# Shaping a minibinder against a MafI family immunity protein

The starting design is a helical minibinder of 72 residues, set against a bacterial MafI family immunity protein.

Starting design: SYEEEIMHRRFLLSVVRILVQKVKKKGMTKEEAIEELKKLRKEYIGEGYPELFESALEFLEKLVEKVKEEEQ

Target: MTLATDIYAIISKIEKLHFEDPKVYDYWDDLAQVLSADEKATIQFLSRSEDKEIIDHICSVFDDVAYNLNSHEFILCIESLQTKFPDLLLAPMIEAAREAINLDEDES

Binder helix 1 runs across target Phe19, Trp28, Asp56, Ser60 and Met93, with its Arg17 pairing with target Asp63 and Asp64. Helix 2 touches target Ala91 and Pro92, while helix 3 lies against target Glu20, Pro22 and Tyr25.

Every structure and outcome here comes from prediction, without laboratory measurement. Each round alters the working design, the best binder so far.

## The centre and its flanks

Problem 1: Is complex formation favoured or disfavoured by S55A in helix 3?

Solution: Neither; predicted binding is about the same, so Ser55 stays. Serine grazes target Glu20, whereas alanine rests against target Phe19 and Glu20, with no evident benefit.

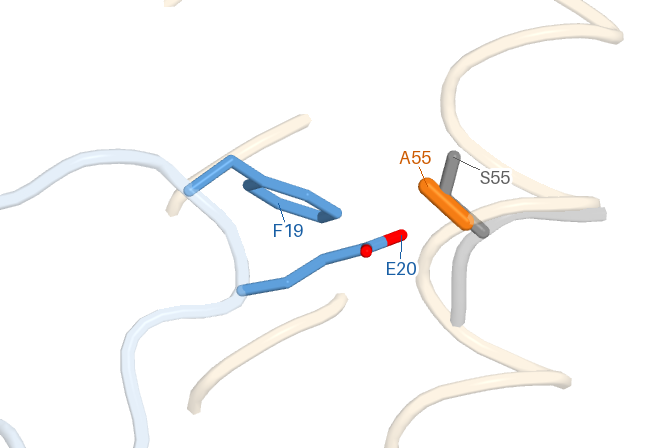
S55A beside target Phe19 and Glu20, with the old side chain gray, the new one orange and target residues blue. Each close-up shows one of several predicted models, with close polar atoms joined by dashes; the description keeps to bonds found in a majority of the models.

Problem 2: How does S14N in helix 1 look for binding?

Solution: Promising: predicted binding improves, and S14N enters the working design. Serine hydrogen-bonds to target Ser60. Asparagine instead bonds to both the side chain and backbone of target Asp56, and adds target Cys59 to its packing against Ser60 and Met93. Its longer amide probably reaches partners that a hydroxyl cannot. Binder Val20 and Gln21 also gain contact with target Tyr25.

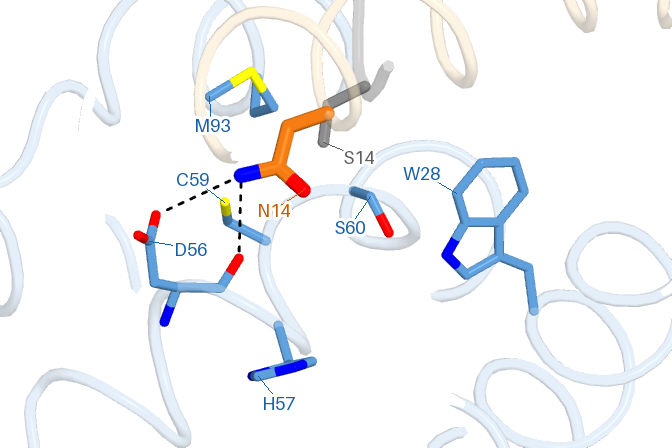
S14N among target Asp56, Cys59, Ser60 and Met93.

Problem 3: Up, down, or flat: binding after Y44W/F59R/V67T in helices 2 and 3?

Solution: Sharply down in the prediction, and the set is dropped. Tryptophan keeps tyrosine's contacts with target Ala91 and Pro92. Arginine gives up phenylalanine's packing around target Pro22 and Val24, and threonine loses valine's contact with target Tyr25. Binder Asn14 also loses its bonds to target Asp56. Reduced nonpolar contact may matter, but no substitution is isolated.

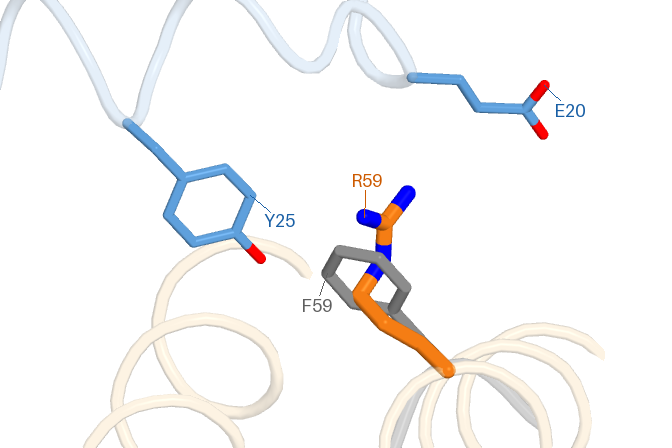
F59R near target Glu20 and Tyr25, with the old binder overlaid on the new pose.

Problem 4: How should E70K, at the end of helix 3, rank against the working design?

Solution: Level in predicted binding, so Glu70 stays. Lysine removes a like-charge encounter with target Asp26 but only brushes it, suggesting that this repulsion costs little.

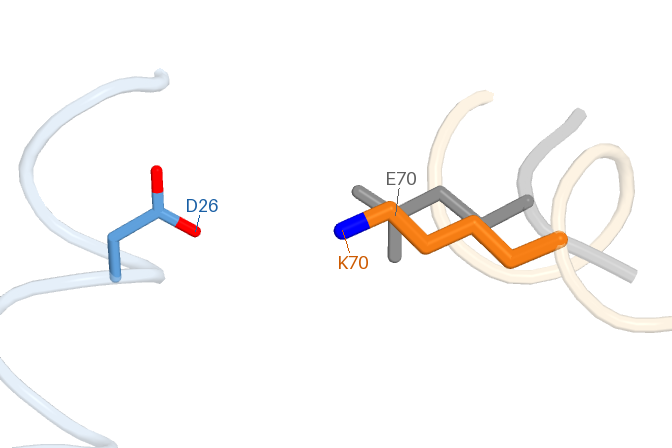
E70K beside target Asp26.

## Along helix 1

Problem 5: Does M7Q, early in helix 1, favour or disfavour complex formation?

Solution: Neither, by prediction, and Met7 remains. Methionine skims target Asp87; glutamine skims Asp87 and target Lys52 without finding a firm partner.

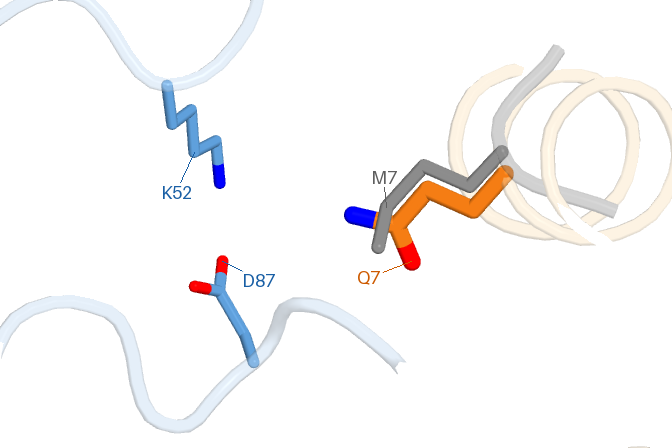
M7Q near target Lys52 and Asp87.

Problem 6: How does R10P/N14Y/K25Y, all in helix 1, look for binding?

Solution: Poor; predicted binding deteriorates greatly, and the set is discarded. The old residues hydrogen-bond to target His57 and Asp56 and form a salt bridge with target Asp64. The variant cannot be placed reliably, so its contacts are unknown. Proline may disrupt the helix, and tyrosine may crowd position 14.

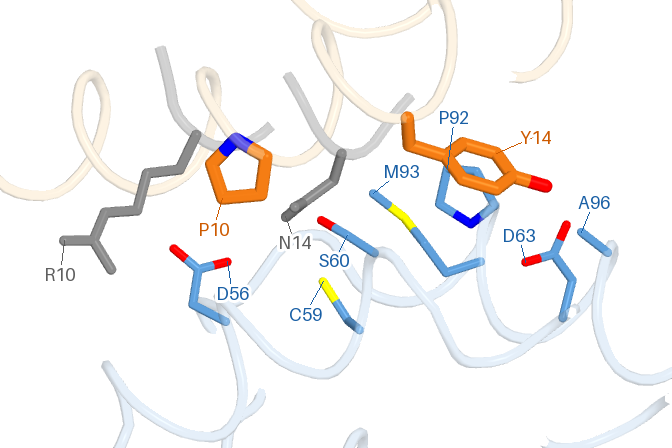
N14Y and R10P with target Asp56, Cys59, Ser60 and Met93.

Problem 7: Is binding up, down, or flat after R10T/F11L/F53L in helices 1 and 3?

Solution: Far down, as modelled, so none is kept. Threonine retains arginine's contact with target Asp56 but loses His57. Binder Leu11 meets target Leu89 and Pro92 as phenylalanine does, and position 53 has no stable target contact either way. Binder Asn14 trades target Asp56 for Ser60, perhaps reflecting a shifted helix.

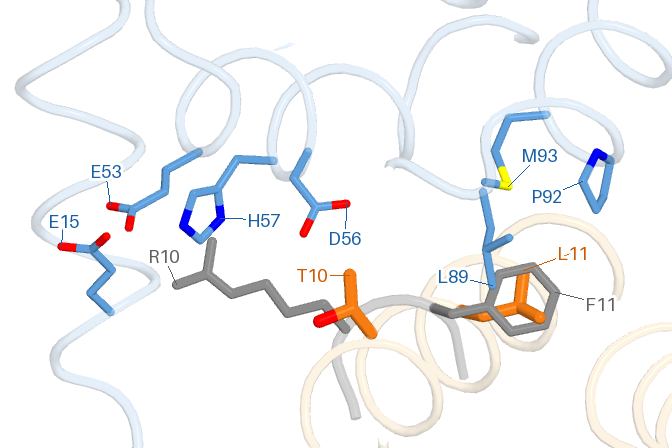
F11L and R10T with target Asp56, His57, Leu89 and Pro92.

Problem 8: Where should L13R in helix 1 rank against the working design?

Solution: Level in computed binding, so Leu13 stays. Arginine lies against target Phe19 and Trp28, which leucine only grazes. Binder Phe59 meanwhile exchanges target Asp21 and Pro22 for Trp28, so gains and losses may cancel.

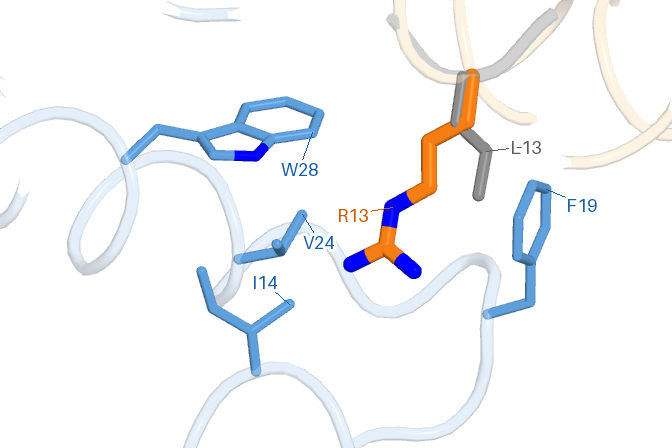
L13R beside target Phe19 and Trp28.

Problem 9: Is complex formation favoured or disfavoured by R10M in helix 1?

Solution: Neither; predicted binding holds steady, and Arg10 remains. Methionine preserves packing against target Asp56 and His57 without arginine's hydrogen bond to His57, suggesting that bond is dispensable.

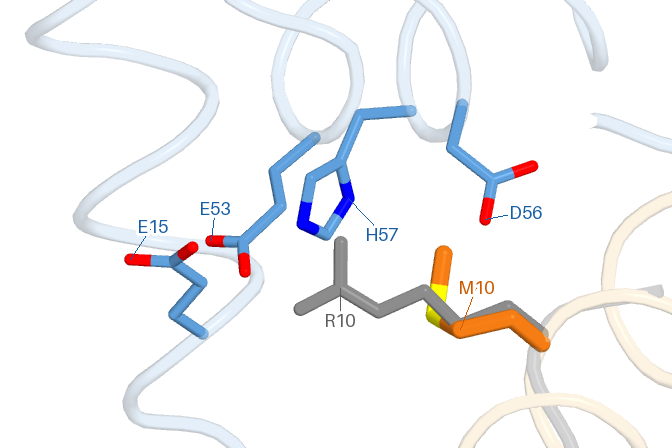
R10M beside target Asp56 and His57.

Problem 10: How does N14D/R17W/S55R, in helices 1 and 3, look for binding?

Solution: Very poor in the prediction, and it is set aside. Aspartate puts a negative charge beside target Asp56, where asparagine makes hydrogen bonds. Tryptophan meets target Tyr25 and Trp28 but forfeits arginine's salt bridges to Asp63 and Asp64. Binder Arg55 gains a salt bridge to target Glu20, apparently too little to offset a poorer match to the acidic centre.

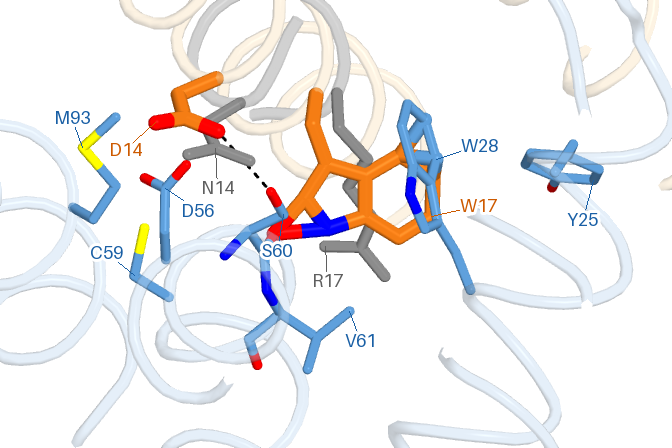
R17W and N14D with target Tyr25, Trp28, Asp56 and Ser60.

## Where helix 3 meets the target

Problem 11: Up, down, or flat: binding after R17N/F59M/K66Y in helices 1 and 3?

Solution: Steeply down, by prediction, so the working design stands. Asparagine keeps arginine's bond to the target Ser60 backbone but loses the bridges to Asp63 and Asp64. Methionine loses phenylalanine's contacts with target Asp21 and Pro22, and tyrosine replaces lysine's salt bridge to target Asp26 with a hydrogen bond. Lost charge pairing is a plausible cause.

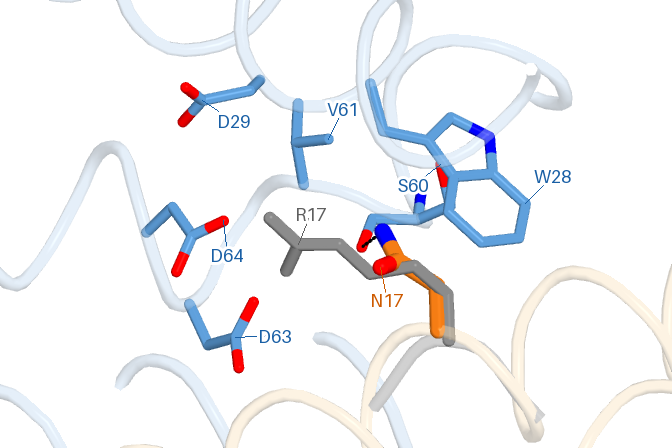
R17N with target Trp28, Ser60, Asp63 and Asp64.

Problem 12: How should A56N in helix 3 rank against the working design?

Solution: Far below it in predicted binding, so alanine stays. Alanine lightly touches target Glu20, and asparagine target Phe19, which explains little. Farther away, binder Asn14 loses its bond to the target Asp56 side chain, hinting that the larger residue disturbs how the binder sits.

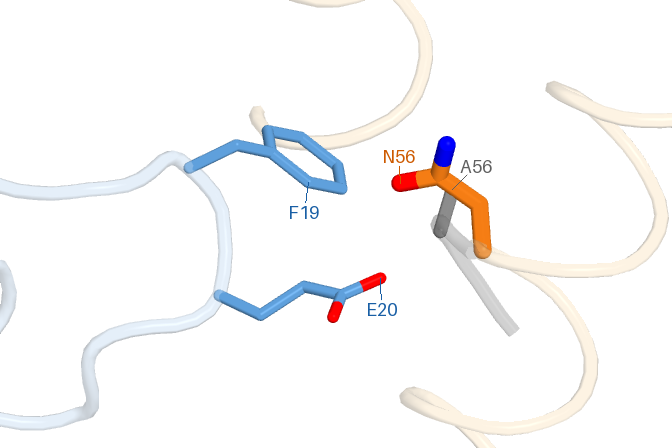
A56N near target Phe19 and Glu20.

Problem 13: Does A56Y, at the same site, favour or disfavour complex formation?

Solution: Formation is strongly disfavoured in the model, and alanine again stays. Tyrosine only brushes target Phe19 and Glu20, while binder Asn14 loses its bonds to target Asp56 and its contact with Cys59. Since both an amide and a ring fare badly, binder position 56 probably needs to be small.

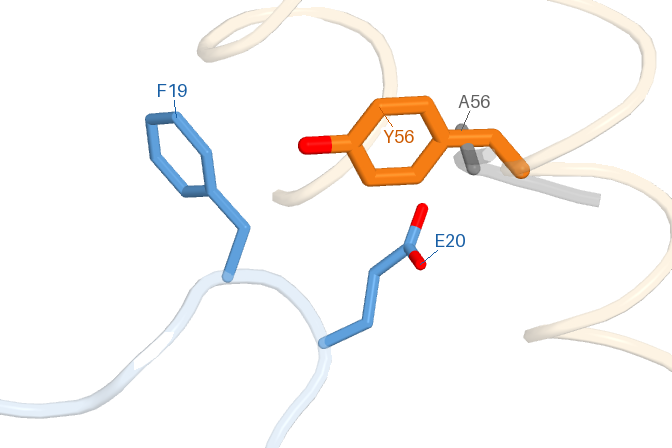
A56Y near target Phe19 and Glu20.

## The target's aromatic patch and acidic centre

Problem 14: How does L13Q in helix 1 look for binding?

Solution: Unremarkable, with predicted binding about unchanged, and it is not kept. Glutamine sits more closely against target Phe19 than leucine does, and binder Lys62 pairs with target Glu20. Binder Phe59 loses target Asp21 and Pro22, possibly offsetting this.

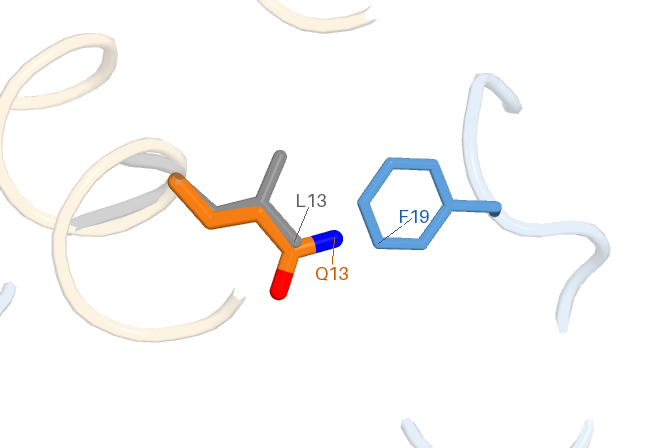
L13Q beside target Phe19.

Problem 15: Is binding up, down, or flat after M7Q/R10M/L13R in helix 1?

Solution: Up, as predicted, and all three join the working design. Positions 7 and 13 progress from glancing contact to hydrogen bonds: Gln7 to the target Asp87 backbone, and Arg13 to the target Phe19 backbone. Binder Met10 gives up the bond to target His57 but joins Arg13 against the Phe19 ring. Each substitution is neutral alone, so they appear to cooperate.

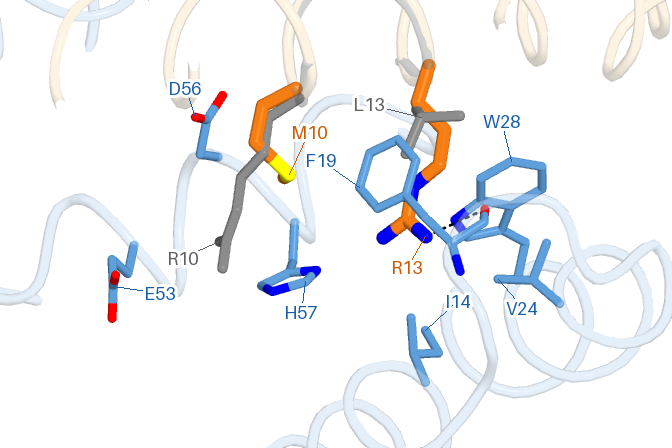
R10M and L13R with target Phe19, Trp28, Asp56 and His57.

Problem 16: Where should I6Q/I18L/E70K, in helices 1 and 3, rank against the working design?

Solution: Below it in expected binding, so the set is dropped. Position 6 makes no lasting target contact either way. Binder Leu18 keeps target Met93 and Ala96 but loses isoleucine's contact with Asp63, while Lys70 turns repulsion from target Asp26 into a salt bridge. Shape at position 18 may matter, though it is not tested alone.

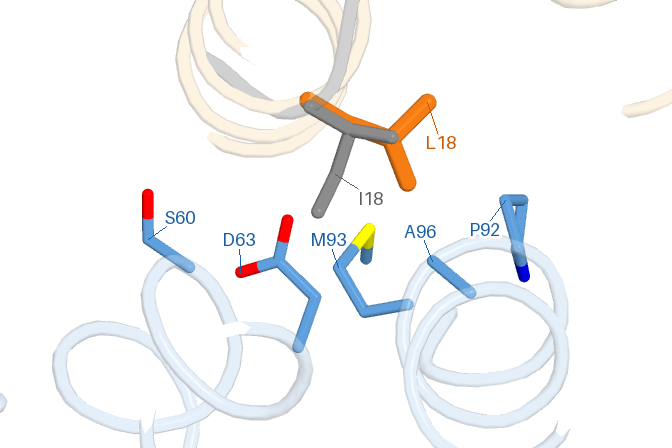
I18L with target Asp63, Met93 and Ala96.

Problem 17: Is complex formation favoured or disfavoured by R17V/L40E/F59V, one substitution in each helix?

Solution: Heavily disfavoured by prediction, and none is kept. No dependable arrangement emerges, leaving the new contacts unknown. Valine cannot reproduce arginine's salt bridges to target Asp63 and Asp64, and offers less surface than phenylalanine to target Val24 and Trp28. Glutamate adds charge where leucine grazes target Pro92. Any of these could contribute.

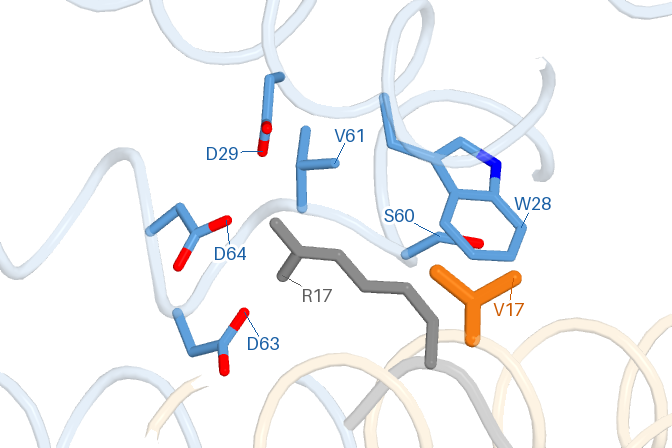
R17V with target Trp28, Ser60, Asp63 and Asp64.

## The whole interface

The best design carries M7Q/R10M/L13R/S14N and is predicted to bind far better than the start, with a confidently modelled interface.

Final design: SYEEEIQHRMFLRNVVRILVQKVKKKGMTKEEAIEELKKLRKEYIGEGYPELFESALEFLEKLVEKVKEEEQ

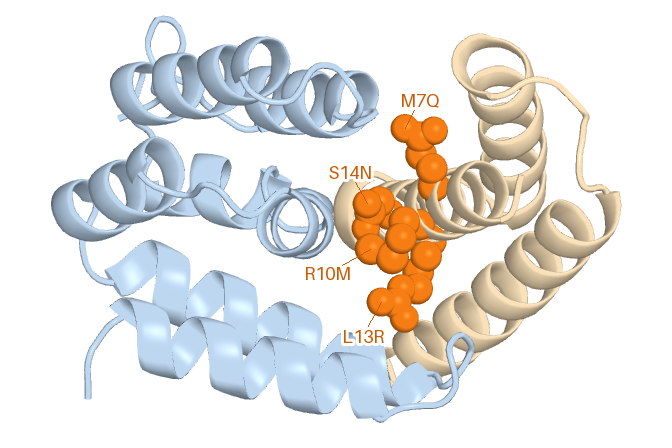
The final complex, with the target pale blue, the binder pale orange and side chains that differ from the start as orange spheres.

The predictions favour a binder anchored by helix 1. At position 14 they favour a neutral amide that bonds to target Asp56. Gln7, Met10 and Arg13 help as a group, reaching target backbone atoms and covering target Phe19.

They also appear to favour arginine at 17 for target Asp63 and Asp64, isoleucine at 18 against target Met93, and an aromatic ring at 59 near target Val24, although that evidence comes only from combined substitutions. Binder positions 55 and 70 tolerate the single changes tried.

The clearest thing to avoid is enlarging binder Ala56. Less certainly, the predictions disfavour proline within helix 1, an acid or bulky ring at 14, and losing the positive charge at 17.